# Side-chain replacements in an antibody Fv against UPF0235 protein TEU_07805

The only tryptophan in UPF0235 protein TEU_07805 sits in a loop at the site this antibody covers. The rest of the site is mostly strands and loops, with many charged side chains among a few small hydrophobic ones. Every structure and binding outcome here is a computational prediction, and none comes from an assay.

Target: MGAKFLKDTKDGALLLIYVQPKAKKNGIEGVDEWRGRLKVRIQAPPVEGKANREVVKFFSKMLGADVEIVGGETSREKTLLIRGLSAEEVRKKLGL

Starting Fv: VH: QVQLQESGPGLVAPSQSLSITCTVSGFSLTDNEVNWVRQPPGKGLEWLGMIAYDGGTAYNSALKSRLSISKDNSKSQVFLKMNSLHTDDTARYYCARFLVGDPSYWGQGTTVTVSS VL: DIVLTQSPASLSASVGETVTITCRASGNIKGRLAWYQQKQGKSPQLLVYYADVLEDGVPSRFSGSGSGTQYSLKINSLQPDDFGSYYCQHLYSYPLTFGGGTKLEIK

This is the structural model for those sequences.
Amino acid sequence: MGAKFLKDTKDGALLLIYVQPKAKKNGIEGVDEWRGRLKVRIQAPPVEGKANREVVKFFSKMLGADVEIVGGETSREKTLLIRGLSAEEVRKKLGL
Amino acid sequence: QVQLQESGPGLVAPSQSLSITCTVSGFSLTDNEVNWVRQPPGKGLEWLGMIAYDGGTAYNSALKSRLSISKDNSKSQVFLKMNSLHTDDTARYYCARFLVGDPSYWGQGTTVTVSS
Amino acid sequence: DIVLTQSPASLSASVGETVTITCRASGNIKGRLAWYQQKQGKSPQLLVYYADVLEDGVPSRFSGSGSGTQYSLKINSLQPDDFGSYYCQHLYSYPLTFGGGTKLEIK
Repeated sequence: MGAKFLKDTKDGALLLIYVQPKAKKNGIEGVDEWRGRLKVRIQAPPVEGKANREVVKFFSKMLGADVEIVGGETSREKTLLIRGLSAEEVRKKLGL
Repeated sequence: QVQLQESGPGLVAPSQSLSITCTVSGFSLTDNEVNWVRQPPGKGLEWLGMIAYDGGTAYNSALKSRLSISKDNSKSQVFLKMNSLHTDDTARYYCARFLVGDPSYWGQGTTVTVSS
Repeated sequence: DIVLTQSPASLSASVGETVTITCRASGNIKGRLAWYQQKQGKSPQLLVYYADVLEDGVPSRFSGSGSGTQYSLKINSLQPDDFGSYYCQHLYSYPLTFGGGTKLEIK
């Protein structure tokens, strides 16, 4: 049962997401199987800087870890680095 | 399935302009950026520029004065225009999608020859 | 602009050997480096992204490593199918430049 949206790296884990801005609340909507990404609603306007900061804040709090966007800063499909956690640890914390 | 396909003129005279169209399928231009890359015969890969999901562009510094990238989201098309062609612009031109954590997707490329 | 200096420019090796290709960046790219293989007449194919993460379907004899400004692609137990050209690319800041390439020839 490999999660295509999670990958181990030496720095922690990569988490692949698809972001929908302008939500009332931040939340995980489930796995987008077609994209192989975790679908996420973000409470921020579709202004790239604001949505990106809210994504980082949301996942940092949820995972208890340092989170950085390492790909897709100018895309709705983003890649996050979750420092210090393995892909399996992230999967468990996400309840997946 | 993600696909990109380039369509270009083949042969173009020096000093004229080059126009290449990249038609994409399997993803929306409102979600992802598209990049242009060229490769002269027998030589390496050269990044030309990109157009972001929101229409923002960035260009290779050495070619910036001659390049223009635009798109039509509703037609799923990205356009590359290069002015003032030289024979050194002879290359295979690719459009591509690069994302960390995703497969990279490249078109097959289209060969453009700049010759009298 | 960040310049990638790739070495060697060409390399000959025998089947079964281990080879290493290096990519040096003119500035810290924080691991945002990809490796591609290109067969003659074909589009580039992704091997490694984010310095050390192997693309799905790529054999485990390929590995990437490095951080900061120094990165490497290692191919263990070289196979005949591994000959071709190899390129690094950074995805840190525009322009997203490529290294000059390494042509790998099988002896």

Numbering is sequential along each chain. Antibody residues are marked VH or VL, and unmarked residues belong to the target. Each step is built on and compared with the reference, the best design up to that point.

Initially, VH CDR-H1 and CDR-H2 meet the loop around T74 and S75, CDR-H3 lies against V70 and T79, and VL CDR-L2 covers T9 and K10.

## Step 1: VH G26W + VH D54Y

VH G26 in CDR-H1 only grazes the tryptophan, W34, and VH D54 in CDR-H2 sits near the like-charged E48. Predicted binding is essentially unchanged, so the reference stays.

VH Y54 hydrogen-bonds to E48 and packs against E48 and T74, while VH W26 still only brushes W34. Trading a repulsion for a hydrogen bond looks attractive, but the contacts do not explain why the pair gains nothing.

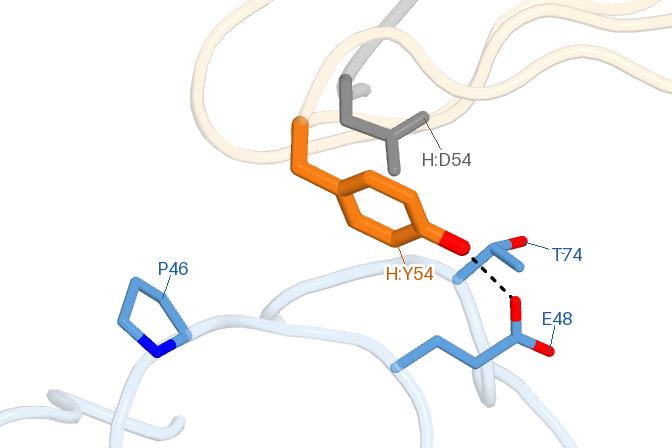
VH D54Y beside P46, E48 and T74, with the old side chain gray, the new one orange and target residues blue. Each close-up shows one of several predicted models, with close polar atoms joined by dashes; the description keeps to bonds found in a majority of the models.

## Step 2: VH G101Y + VL Y49Q

VH G101 in CDR-H3 lies lightly against L16 and T79. The framework residue VL Y49 hydrogen-bonds to K7 and packs on L14. Predicted binding is much weaker, and the pair is dropped.

The variant has no reliable docked arrangement to inspect. A ring may not fit where the glycine was, or the lost VL tyrosine may matter.

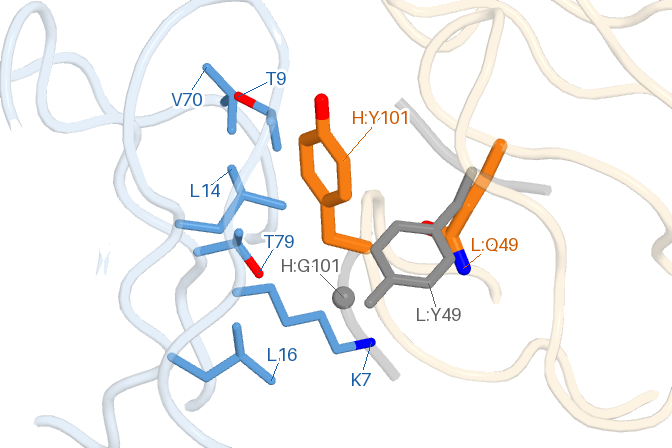
VH G101Y + VL Y49Q with K7, T9, L14, L16, V70 and T79.

## Step 3: VH D31P + VH G101F

VH D31 in CDR-H1 packs on and hydrogen-bonds to Y18, forms a salt bridge with R35, and bonds through its backbone to S75 and R76. VH G101 skims L16 and T79. This variant underperforms badly in silico and is discarded.

Its placement on the target is uncertain. Proline removes both the charge and the backbone NH, while phenylalanine adds bulk in CDR-H3, so either could be responsible.

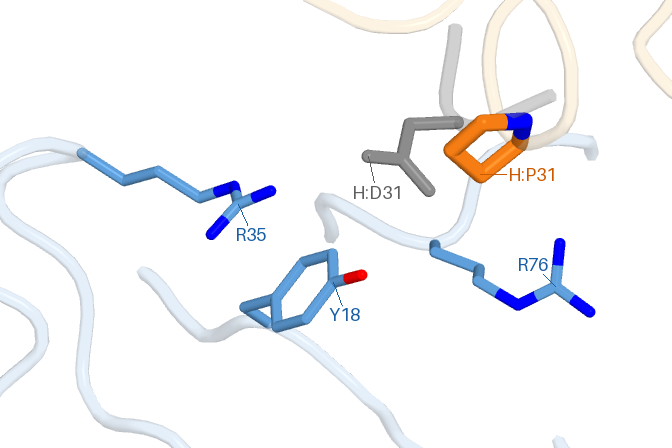
VH D31P, laid onto the earlier design's pose, with Y18, R35 and R76.

## Step 4: VH Y53S + VH L99Q

VH Y53 in CDR-H2 rests on T74, S75 and R76, whereas VH L99 in CDR-H3 hardly reaches R37, G72 and E77. Predicted binding is stronger, and this becomes the reference.

VH Q99 packs on G71 and G72 and hydrogen-bonds to the backbones of G72 and E77. VH S53 makes only slight contact, and VH V100 stops packing on T79. An amide plausibly suits this exposed backbone better than leucine, though the serine's share cannot be separated.

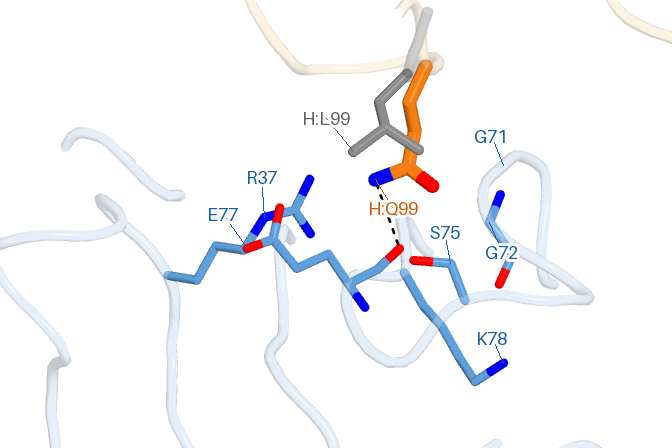
VH L99Q among R37, G71, G72, S75, E77 and K78.

## Step 5: VH G26Y + VH G101Y

Both glycines make marginal contacts, VH G26 with W34 and VH G101 with L16 and T79. The result is far weaker predicted binding, and neither replacement is kept.

No dependable pose emerges. Since VH position 26 took a tryptophan in step 1 without net harm, suspicion falls on position 101.

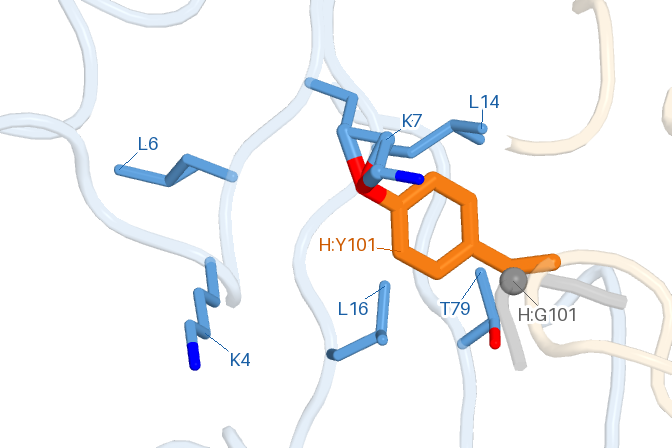
VH G101Y with K4, L6, K7, L14, L16 and T79.

## Step 6: VH G101N + VL D56E

VH G101 still sits just off L16 and T79, and VL D56 in CDR-L2 forms a salt bridge with K7. In silico, the pair underperforms by a wide margin, leaving the reference in place.

The complex again cannot be modelled with confidence. The VL replacement preserves charge, which suggests that even asparagine is awkward at VH position 101, although it is not tested alone.

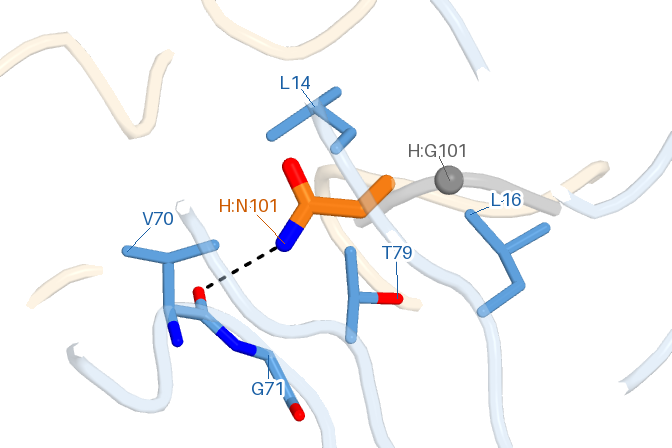
VH G101N near L14, L16, V70, G71 and T79.

## Step 7: VL D52E

VL D52 in CDR-L2 hydrogen-bonds to T9 and the backbone of K10. The replacement outperforms the reference in silico and is carried forward.

VL E52 keeps the backbone bond, packs on T9 and K10, and forms a salt bridge with K10. The extra methylene probably supplies useful reach and packing surface. Elsewhere, VH D31 no longer sits near the like-charged E77, and VL Y50 leaves L81.

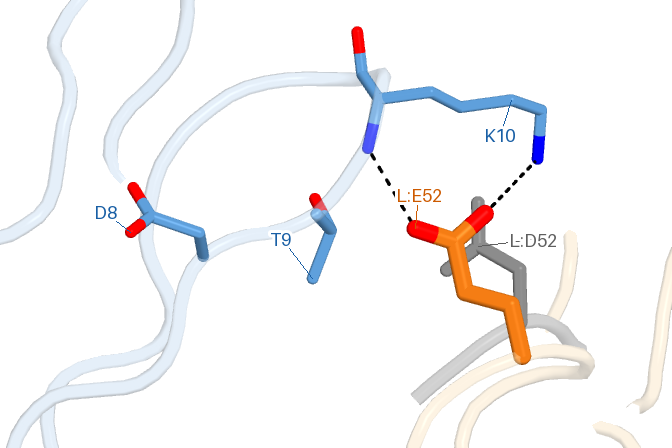
VL D52E beside D8, T9 and K10.

## Step 8: VL G31S + VL Y49E

VL G31 in CDR-L1 has no consistent contact, and VL Y49 now just packs on L14. With both replaced, predicted binding is stronger, giving a new reference.

VL S31 hydrogen-bonds to K10, VL E49 forms a salt bridge with K7, and the VH G101 backbone also bonds to K7. Lost are the VH Q99 bond to G72 and the packing of VH V100 on G71 and VL Y50 on L14. Polar partners for the two lysines seem to outweigh those losses, but the credit belongs to the pair.

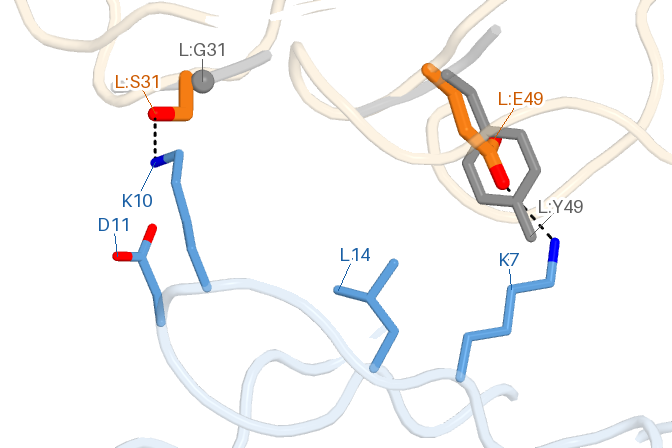
VL G31S + VL Y49E with K7, K10, D11 and L14.

## Step 9: VL S31R + VL R32Y

VL S31 bonds to K10. Its neighbour VL R32 packs on V70, bonds to that residue's backbone and forms a salt bridge with E73. Predicted binding is much weaker, so both originals stay.

VL R31 pairs with D11, and VL Y32 packs on V70 while bonding to E68 and the I69 backbone. These contacts apparently cannot make up for the lost links to E73 and K10. An arginine near K10 may also be repelled.

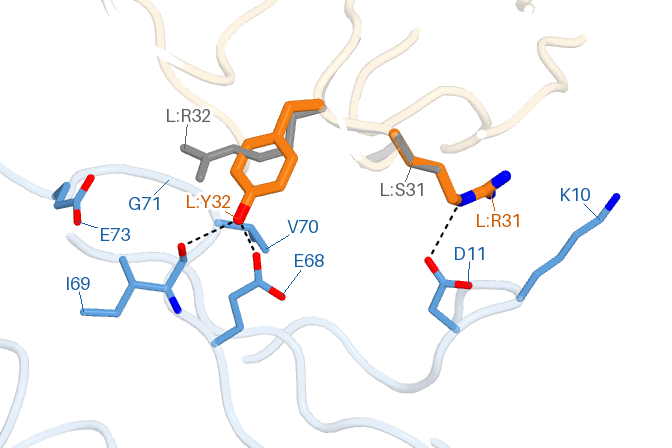
VL S31R + VL R32Y with K10, D11, E68, V70 and E73.

## Step 10: VH D54E + VL Y50D

VH D54 remains close to E48, while VL Y50 in CDR-L2 packs on T9 and D11 and hydrogen-bonds to D11. The variant underperforms heavily in silico and is set aside.

There is no trustworthy pose. The VH replacement retains the like charge near E48, and the VL one trades a ring for an acid near D11, potentially adding a second repulsion.

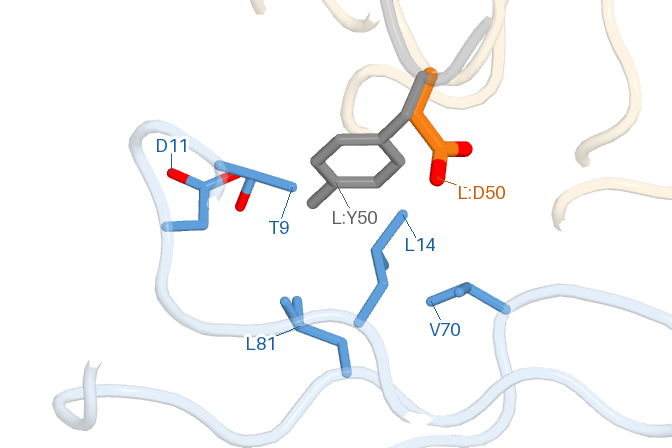
VL Y50D, laid onto the earlier design's pose, with T9, D11, L14, V70 and L81.

## Step 11: VH V100T + VL Y50V

VH V100 in CDR-H3 packs on V70 and bonds through its backbone to T79. VL Y50 covers T9 and D11. Predicted binding comes out far weaker, and the reference holds.

VH T100 keeps both contacts, adding a bond to the V70 backbone and packing on T79. VL V50 packs only on L14, and VL S31 loses K10. The missing tyrosine is the likelier cause, though burying a threonine hydroxyl could also carry a cost.

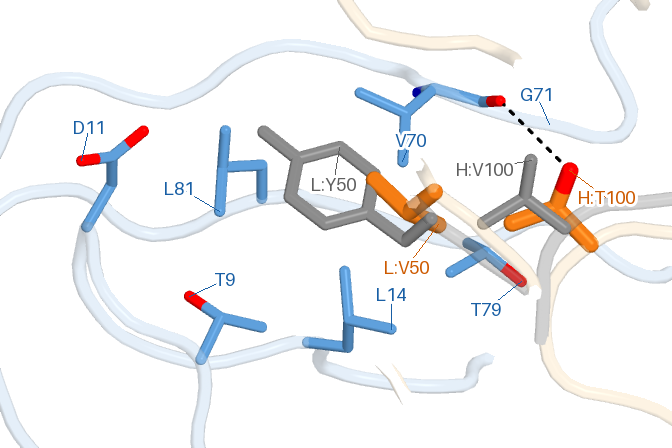
VH V100T + VL Y50V with T9, D11, L14, V70 and T79.

## Step 12: VL Y94T

VL Y94 in CDR-L3 makes only glancing contact with T74. The variant performs about level with the reference in silico and is not adopted.

VL T94 has no steady contact, and a few VH hydrogen bonds to S75 and G72 rearrange. The position appears peripheral.

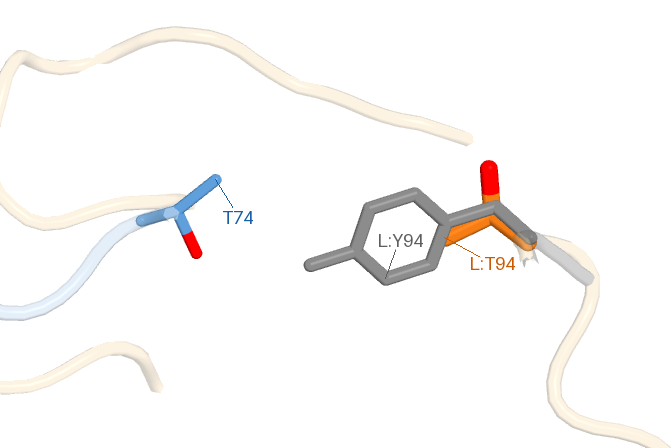
VL Y94T near T74.

## Step 13: VH D31S + VL R32V

VH D31 engages Y18, R35 and the R76 backbone, and VL R32 holds V70 and E73. Predicted binding is weaker, so the pair is rejected.

VH S31 retains only the backbone bond to R76, and VL V32 scarcely reaches V70. Two salt bridges disappear together, probably explaining the decline without showing which matters more.

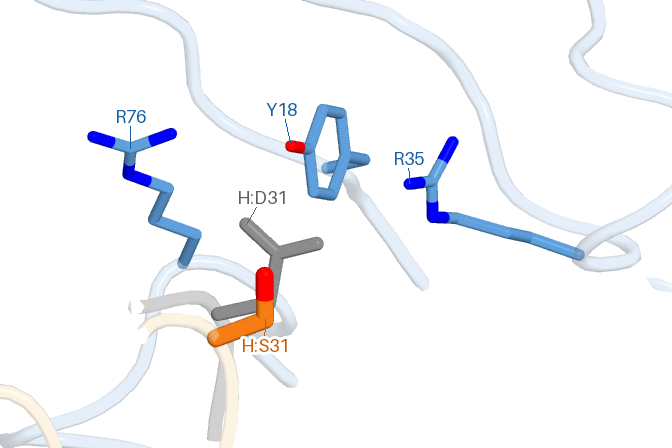
VH D31S with Y18, R35 and R76.

## Step 14: VH S53T + VL Y50S

In the current reference, VH S53 makes two hydrogen bonds to the T74 backbone, and VL Y50 lies on T9 and D11. This combination strongly underperforms in silico and goes no further.

VH T53 preserves both bonds and adds packing on S75. VL S50 merely brushes L14, and VL E52 loses its packing on T9. As in steps 10 and 11, removing the VL ring is the leading suspect.

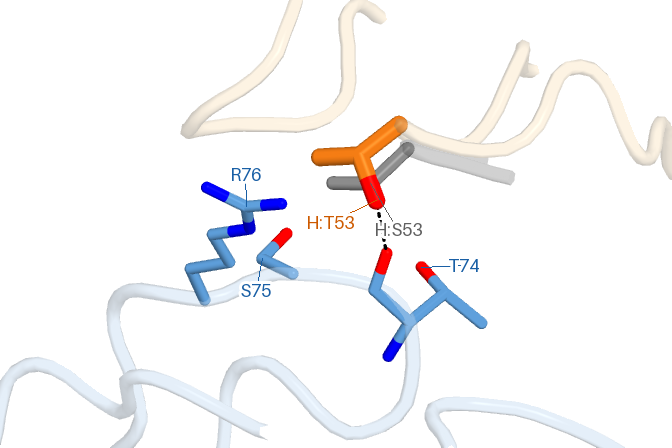
VH S53T against T74, S75 and R76.

## Step 15: VH G101V

VH G101 now bonds to K7 through its backbone. With valine there, predicted binding is weaker, and glycine stays.

VH V101 packs on K7, L14 and L16, and neighbouring residues gain packing too. However, the backbone bond to K7, the VL E49 salt bridge and the VH Q99 bond to E77 all vanish. This single replacement suggests that a side chain here disturbs polar contacts worth more than the added packing.

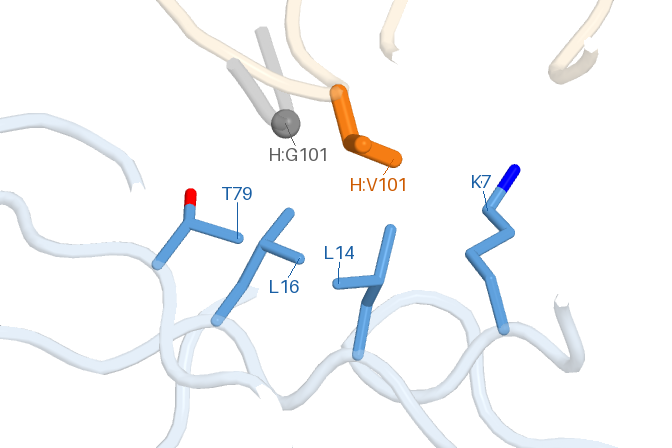
VH G101V among K7, L14, L16 and T79.

## Step 16: VH D31T + VH D102N

VH D31 pairs with R35 and bonds to Y18. VH D102 in CDR-H3 pairs with R37 but lies near the like-charged E77. The variant underperforms in silico and is not kept.

VH T31 packs on Y18 and E77 and makes backbone bonds to S75 and R76, while VH N102 hydrogen-bonds to R37. Relief from E77 apparently does not repay the loss of two salt bridges and the Y18 hydrogen bond.

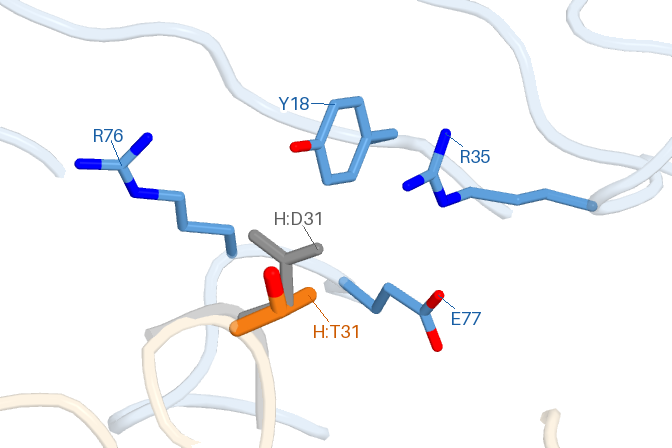
VH D31T with Y18, R35, R76 and E77.

## Step 17: VH R97G + VH G101N

VH R97 in CDR-H3 forms a salt bridge with E77, and the VH G101 backbone bonds to K7. Much weaker predicted binding leaves the reference unchanged.

VH G97 has no lasting contact, and VH N101 packs on L16. E77 also loses its bonds from VH N32 and VH Q99, and VH V100 leaves V70. Either replacement could have unsettled the loop.

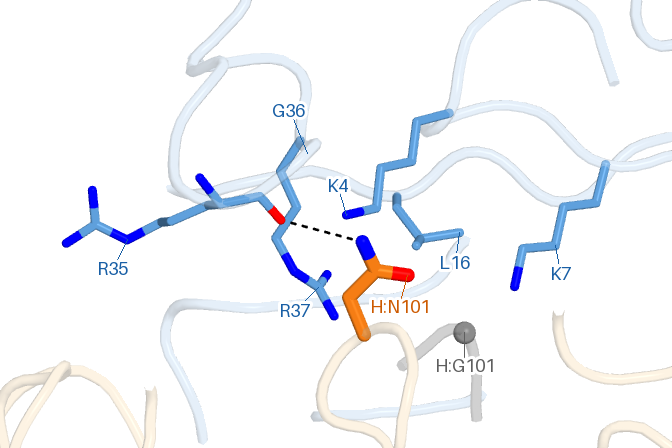
VH G101N, with the old binder laid onto the new pose, near K4, K7, L16, R35 and R37.

## Step 18: VL S31F + VL E52L

VL S31 hydrogen-bonds to K10, while VL E52 packs on T9 and K10 and bonds to the K10 backbone. Predicted binding is weaker, and the polar residues are retained.

VL F31 packs on K10 and D11, and VL L52 on K10. Covering this charged loop with hydrophobic groups probably leaves it short of hydrogen-bond partners.

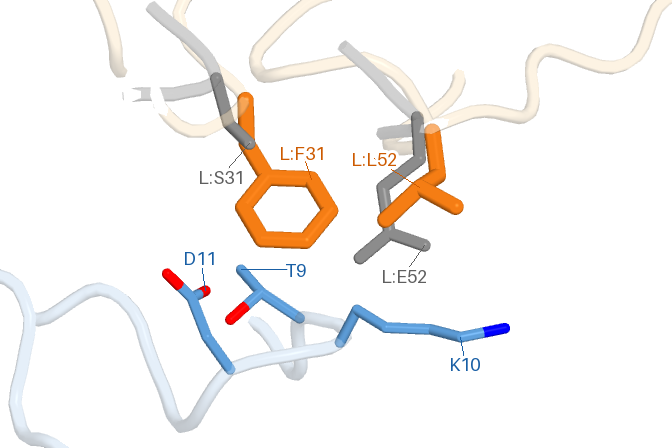
VL S31F + VL E52L around T9, K10 and D11.

## The resulting design

The best design is the reference from step 8, carrying VH Y53S + VH L99Q + VL G31S + VL Y49E + VL D52E. Its predicted binding is far stronger than that of the starting Fv, and its interface is modelled with confidence.

Final Fv: VH: QVQLQESGPGLVAPSQSLSITCTVSGFSLTDNEVNWVRQPPGKGLEWLGMIASDGGTAYNSALKSRLSISKDNSKSQVFLKMNSLHTDDTARYYCARFQVGDPSYWGQGTTVTVSS VL: DIVLTQSPASLSASVGETVTITCRASGNIKSRLAWYQQKQGKSPQLLVEYAEVLEDGVPSRFSGSGSGTQYSLKINSLQPDDFGSYYCQHLYSYPLTFGGGTKLEIK

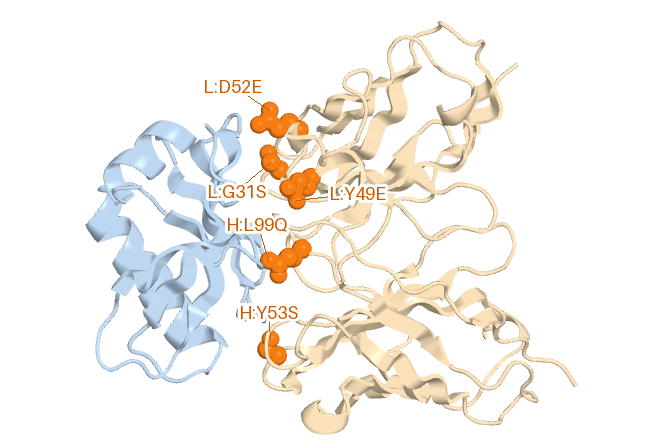
The whole final complex, with the target pale blue, the binder pale orange and side chains that differ from the start as orange spheres.

## What this target wants

The predictions favor polar partners for the target's lysines: glutamate at VL 49 for K7, and serine at VL 31 with glutamate at VL 52 for K10. Of these, only VL D52E is isolated by a single replacement. Along the loop from G72 to R76 and the adjoining E77, they favor a small hydroxyl residue at VH 53 together with glutamine at VH 99, both bonding to target backbone.

They also favor keeping the original charge pairs: VH D31 with R35, VH D102 with R37, VH R97 with E77, and VL R32 with E73. Packing comes from VL Y50 on T9 and D11 and from VH V100 on V70. The evidence for all of these comes from paired replacements. VH 26, VH 54 and VL 94 appear more tolerant.

The models argue against adding a side chain at VH G101, shrinking VL Y50, neutralizing the salt bridges, or surrounding K10 with hydrophobic residues. On this surface, extra packing does not appear to compensate for lost polar contacts.